# Mutating a nanobody against an SRPBCC family protein

The target, an SRPBCC family protein from unclassified Gemmatimonadota: MRPASRTVIQTVPVPIERVFALLTDPNRMAEWLPGCGGTQSDKPLRKGVRFKVRFGQRMTEFEVVDFAPPTTFGWVERGGRNGWKTFFRLDPSAQSTAVTVRDVWAPRTLIAWLRGRIFEKRRVNSQLEAILANVRKILAP

The starting nanobody: DVQLQASGGGSVQAGGSLRLSCVASQNISSFIFIGWYRQVPGSQRERVALIYQGEPFFAGSVEGRFTISRDNAKNSIYLQMNNLKPEDSAVYYCRAVNRGLYWGQGTQVTVSS

The predicted pose of the binder on its target:
Amino acid sequence: MRPASRTVIQTVPVPIERVFALLTDPNRMAEWLPGCGGTQSDKPLRKGVRFKVRFGQRMTEFEVVDFAPPTTFGWVERGGRNGWKTFFRLDPSAQSTAVTVRDVWAPRTLIAWLRGRIFEKRRVNSQLEAILANVRKILAP
Amino acid sequence: DVQLQASGGGSVQAGGSLRLSCVASQNISSFIFIGWYRQVPGSQRERVALIYQGEPFFAGSVEGRFTISRDNAKNSIYLQMNNLKPEDSAVYYCRAVNRGLYWGQGTQVTVSS
């Protein structure tokens, strides 16, 4: 089965370092990550660090797989059936930042494959757009 | 307002070493990011080395050859560049970020083969 993906790119009128600091602070994830009720992390986020995010009644565990300040941050879901990955790339553009966010997932079962249908892709796209809108709202005056 | 003054550039032969210094006009412990970028004419400035949340991060091309350090008492950061290559030739800038965004003046590094 082929992996599914969605990518959203938007420019945020904020310097790259401030965007990176917001995205990589687990204590601030609830401000911008849709559905996040809070995080649990014993360590600063770095490549190889695992952390947990509360989505409603569920705790989801992630592992940081990309970490290159101030440009690159990404994680994979651990224990999930879909192999869900999220990647951020930040590119400076004058006094602004072009923020690229990409979700990648691959169904590991027939049921998970069916759940990757049109509704899931639309929902992922909307969530990625909401992430970038929230980041803009938090950082722009 | 923060001022950053970089120094220590110059010309060296390949395999040589240089140490760059950057002195800040205020306490460097207040910065979220502090470090070094470089620029070759016609290209964008690229990250060389920076300190984020107390840990150093390096561009892959300089890892193992460069080290970064700071001296909070002197409000200074240093870039030790060993085993220099002609590809390291560039104008080097120090950068610091807190609520404000600051660049130092560039210092030229030229490595001859």

Residues are numbered sequentially along each chain, not by an antibody scheme. All structures and effects on binding were computed with a predictive model, not measured.

The target site combined nonpolar residues (Pro15, Phe20, Phe67, Pro69, Pro70) with polar Thr24 and charged Glu17, Arg18 and Arg46. The nanobody's CDR2 faced Arg46, Phe67 and Pro69, its CDR1 lay against Glu17, Phe20 and Pro70, and its CDR3 reached Pro15, Glu17 and Arg18.

## Candidate 1

Serine in place of Phe57 was predicted to be highly detrimental to binding. This CDR2 ring had rested against the target's Arg46, Phe67 and Pro69, a surface that serine was probably too small to cover. The variant could not be placed reliably.

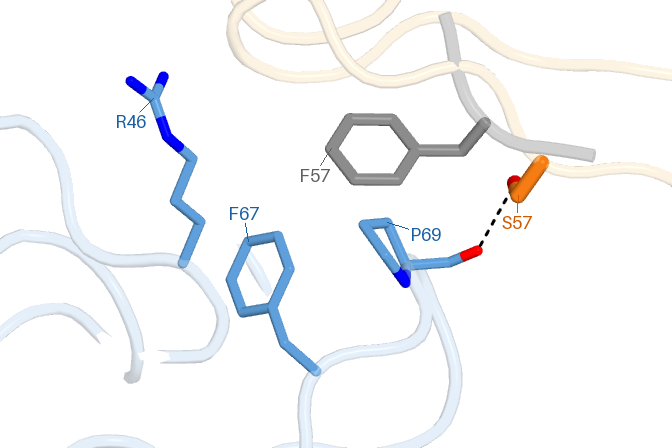
Serine (orange) in place of Phe57 (gray), with target Arg46, Phe67 and Pro69 in blue. Throughout, dashed lines are the polar contacts of just the one model drawn; only those that persist from model to model count as bonds in the text.

## Candidate 2

When leucine was introduced in place of Phe57, modelled binding weakened sharply. No dependable complex emerged, suggesting that a branched hydrophobic group could not stand in for the flat ring.

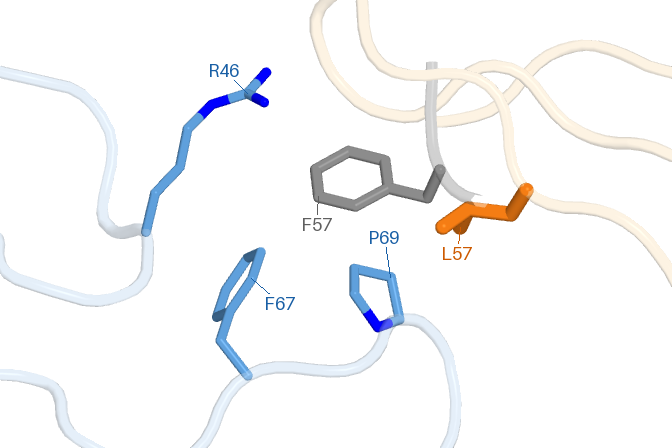
Leucine in place of Phe57, beside target Arg46, Phe67 and Pro69.

## Candidate 3

With tyrosine in place of Arg95, predicted affinity was similar to the baseline's. This CDR3 position lost its salt bridge to target Glu17 but still lay against it, while the binder's Phe33 gained contact with target Pro69. Packing may have offset the lost charge pair. The mutation was not kept.

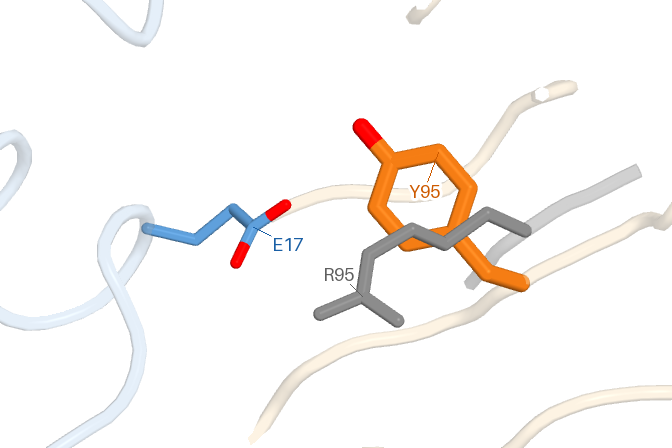
Tyrosine in place of Arg95, beside target Glu17.

## Candidate 4

Arginine in place of Tyr52 was predicted to harm binding severely. The CDR2 tyrosine had nestled against target Phe20, Phe67 and Pro69 and hydrogen-bonded to Thr24. The variant had no trustworthy placement, perhaps because a flexible, charged chain suited this largely nonpolar patch poorly.

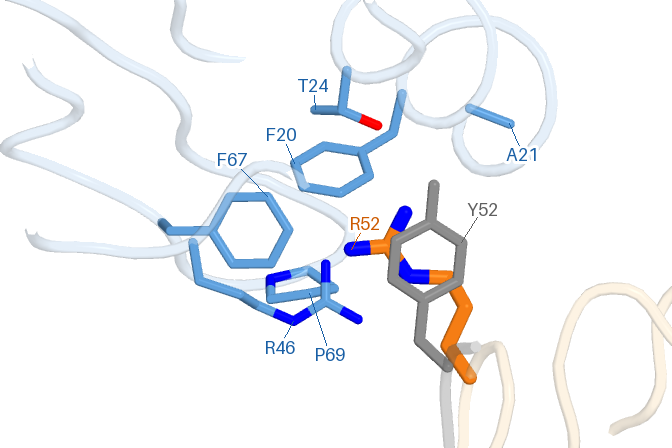
Arginine in place of Tyr52, overlaid on the earlier pose, near target Phe20, Thr24, Phe67 and Pro69.

## Candidate 5

Introducing tryptophan in place of Leu101 improved computed binding. The larger CDR3 side chain kept leucine's contact with target Pro15. Elsewhere, the binder's Phe33, Tyr52 and Val97 picked up target Pro69, Ala21 and Arg18, respectively, hinting at a closer overall fit. This became the baseline.

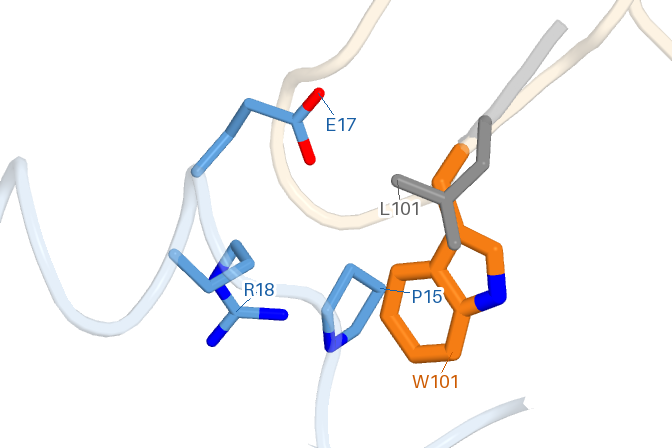
Tryptophan in place of Leu101, near target Pro15, Glu17 and Arg18.

## Candidate 6

With glutamate in place of Tyr52, serine in place of Glu55 and asparagine in place of Arg99, expected affinity was far lower. The mutations removed the ring beside target Phe20, a salt bridge to target Arg46, and an arginine with a backbone hydrogen bond to target Arg18. No reliable structure resulted, and their effects could not be separated.

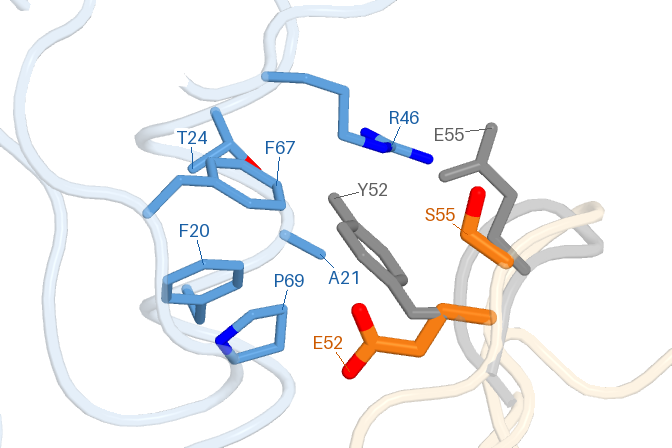
Glutamate in place of Tyr52 and serine in place of Glu55, overlaid on the earlier pose, near target Phe20, Thr24 and Arg46.

## Candidate 7

Together, arginine in place of Tyr52, tyrosine in place of Arg95 and glycine in place of Asn98 were predicted to be very damaging. The binding geometry was uncertain. Asn98 had only grazed target Arg18, and the earlier single mutations pointed to position 52 as the likeliest cause.

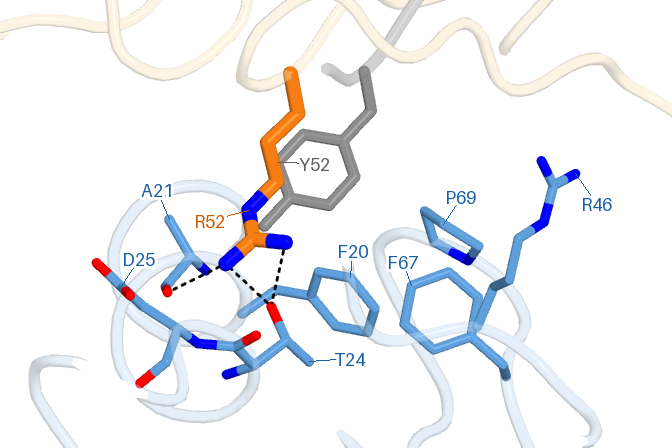
Arginine in place of Tyr52, near target Phe20, Thr24, Asp25 and Phe67.

## Candidate 8

When glutamate was put in place of Phe57, modelled binding weakened greatly. It kept contact with target Pro69 and formed a salt bridge to Arg46, but the binder's Glu55 lost its own bridge to that arginine. One charge pair apparently just replaced another, while this position's contact with target Phe67 disappeared.

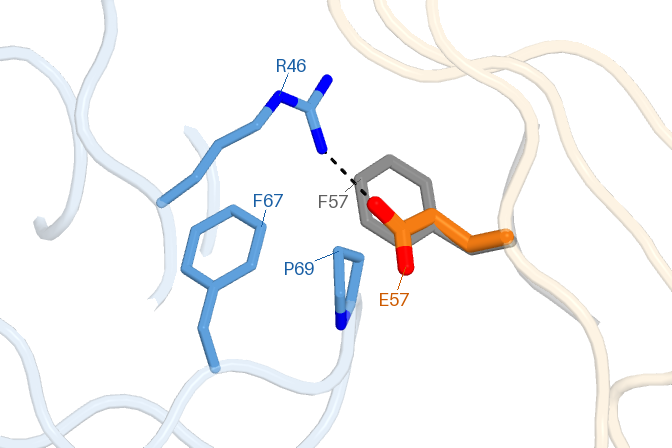
Glutamate in place of Phe57, beside target Arg46, Phe67 and Pro69.

## Candidate 9

Isoleucine in place of Val97 gave much lower predicted affinity. This CDR3 valine had sat against target Glu17 and Arg18. There may have been no room for an extra carbon, although no credible complex was available to confirm crowding.

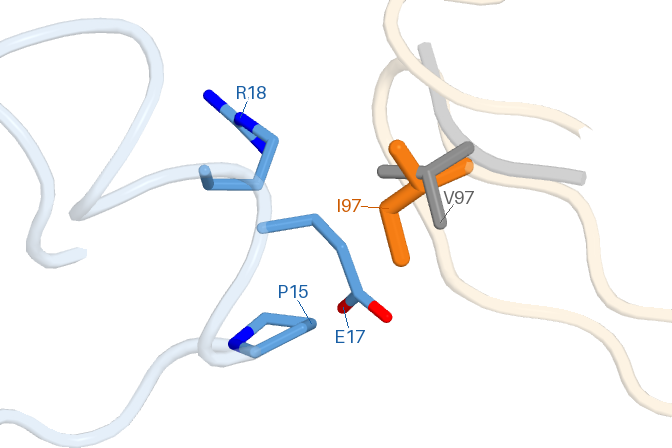
Isoleucine in place of Val97, near target Pro15, Glu17 and Arg18.

## Candidate 10

Phenylalanine in place of Tyr52, tryptophan in place of Phe57 and leucine in place of Asn98 were jointly predicted to be strongly detrimental. Position 52 lost its hydrogen bond to target Thr24 and its contact with Phe67, while the other two kept their partners. Those losses or tryptophan's bulk could have been responsible.

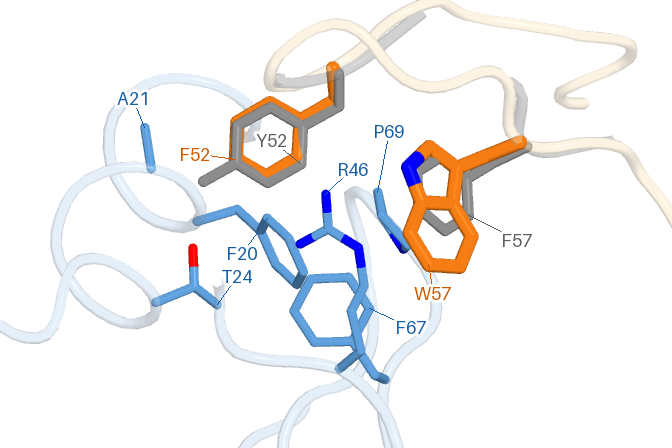
Phenylalanine in place of Tyr52 and tryptophan in place of Phe57, near target Thr24, Arg46 and Phe67.

## Candidate 11

Introducing asparagine in place of Gln53 weakened computed binding. The CDR2 glutamine had hydrogen-bonded to target Arg46. Asparagine, with the same amide on a chain one carbon shorter, only brushed that residue and probably lacked the reach.

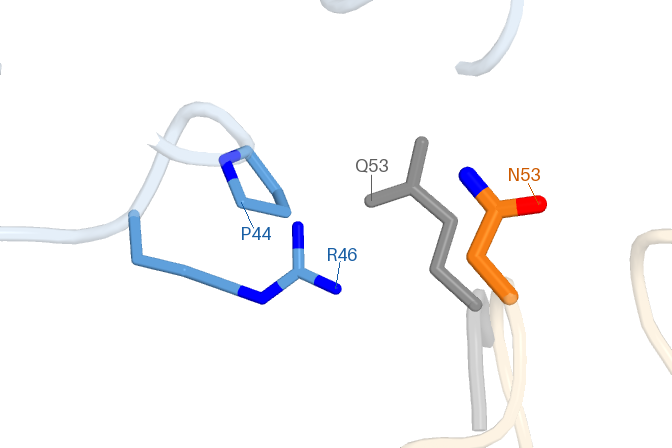
Asparagine in place of Gln53, near target Pro44 and Arg46.

## Candidate 12

With asparagine in place of Gly100, predicted affinity was higher. Neither residue touched the target consistently, but the binder's Arg47 gained contact with target Pro70, and its Trp101 with target Arg18. Replacing flexible glycine may have helped indirectly by shaping CDR3. Asn100 joined Trp101 in the baseline.

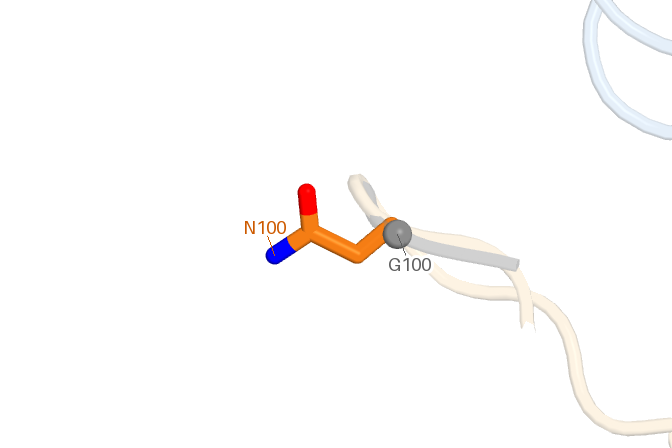
Asparagine in place of Gly100, with no target residue near enough to draw.

## Candidate 13

Methionine in place of Phe33 was predicted to impair binding. This CDR1 position still met target Glu17, Phe20 and Pro70 but lost Pro69, suggesting that the broad ring covered the two prolines better.

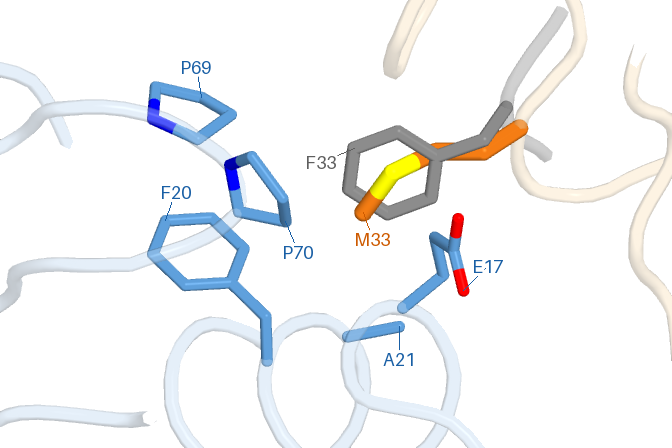
Methionine in place of Phe33, near target Glu17, Phe20, Pro69 and Pro70.

## Candidate 14

When the baseline received phenylalanine in place of Tyr52, tyrosine in place of Phe57 and alanine in place of Trp101, modelled binding weakened. Tyr57 made a hydrogen bond to target Arg46, but position 52 lost its bond to target Thr24, position 101 lost target Arg18, and the binder's Glu55 lost its salt bridge. Any of these losses might have contributed.

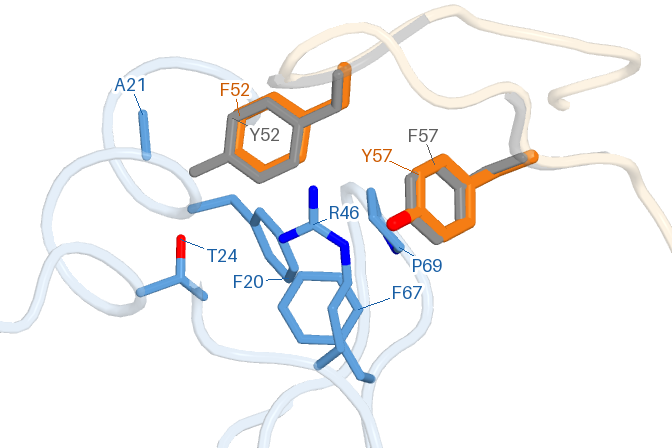
Phenylalanine in place of Tyr52 and tyrosine in place of Phe57, near target Thr24, Arg46 and Phe67.

## Candidate 15

With glutamine in place of Glu55, tyrosine in place of Phe57 and alanine in place of Trp101, expected affinity was higher. Tyr57 lay on target Phe67 and Pro69, and Ala101 still reached target Pro15. The binder's Leu50 shifted from target Pro70 to Pro69. Several interactions vanished, including the salt bridge to target Arg46, so the contacts did not readily explain the gain.

Compared with the previous candidate, keeping Tyr52, adding Gln55 or both could have made the difference. All three mutations entered the baseline.

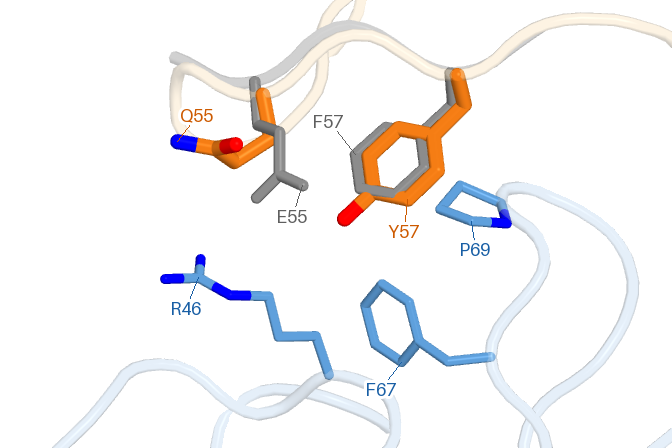
Tyrosine in place of Phe57 and glutamine in place of Glu55, beside target Arg46, Phe67 and Pro69.

## Candidate 16

Alanine in place of Ile32, leucine in place of Gln55 and alanine in place of Arg99 were together predicted to be detrimental. Leu55 settled against target Arg46, and the binder's Tyr37 hydrogen-bonded to target Glu17. However, target Arg18 lost both its packing with position 32 and its backbone hydrogen bond with position 99, which may have outweighed those gains.

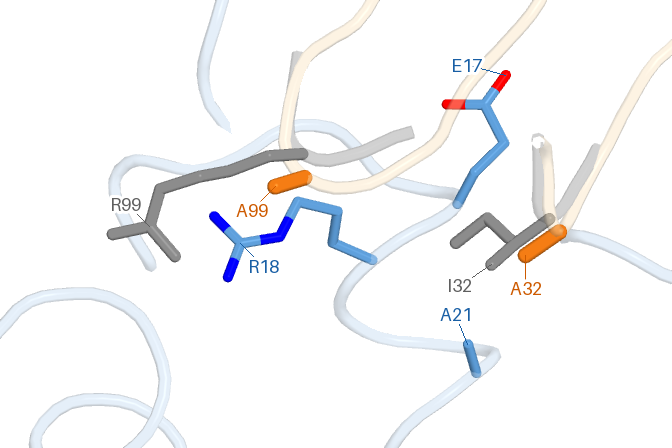
Alanines in place of Arg99 and Ile32, near target Glu17, Arg18 and Ala21.

## Candidate 17

Introducing tryptophan in place of Leu50, threonine in place of Tyr52 and tyrosine in place of Arg99 greatly weakened computed binding. Leu50 and Tyr52 had both touched target Pro69, and Arg99 had engaged target Arg18. No convincing arrangement was found. Losing the ring at 52 was a plausible cause, though it was not isolated here.

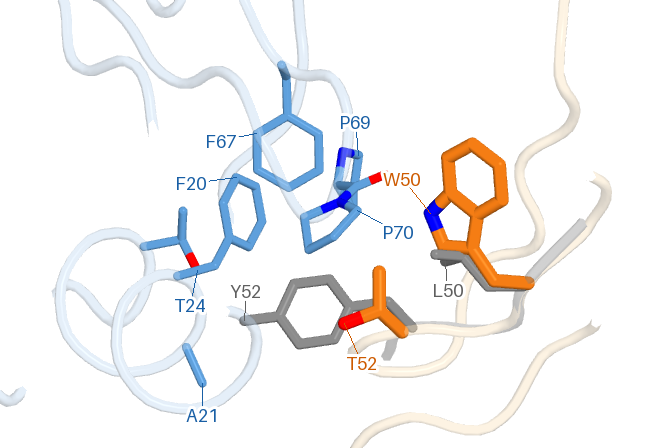
Threonine in place of Tyr52 and tryptophan in place of Leu50, overlaid on the earlier pose, near target Phe20, Thr24, Pro69 and Pro70.

## The final design and what the target wanted

Candidate 15 was the best overall, with far better predicted binding than the start. It carried Gln55, Tyr57, Asn100 and Ala101.

Its sequence: DVQLQASGGGSVQAGGSLRLSCVASQNISSFIFIGWYRQVPGSQRERVALIYQGQPYFAGSVEGRFTISRDNAKNSIYLQMNNLKPEDSAVYYCRAVNRNAYWGQGTQVTVSS

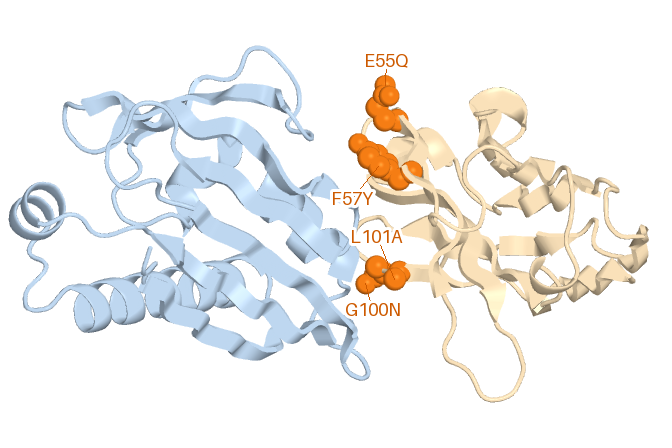
The final complex, with the target pale blue, the binder pale orange and side chains that differ from the start as orange spheres.

The predictions favored three binder rings over the target's Phe20, Phe67, Pro69 and Pro70: phenylalanine at 33, phenylalanine or tyrosine at 57, and tyrosine at 52, which also hydrogen-bonded to target Thr24. In CDR3, they favored valine at 97 beside target Glu17, asparagine over glycine at 100 and, more tentatively, keeping the backbone hydrogen bond between Arg99 and target Arg18. Position 101 reached target Pro15 with large or small nonpolar side chains, and the salt bridges from binder positions 55 and 95 each appeared replaceable.

The predictions disfavored serine, leucine or glutamate at 57, methionine at 33, a shorter amide at 53, isoleucine at 97, and every candidate that gave up Tyr52.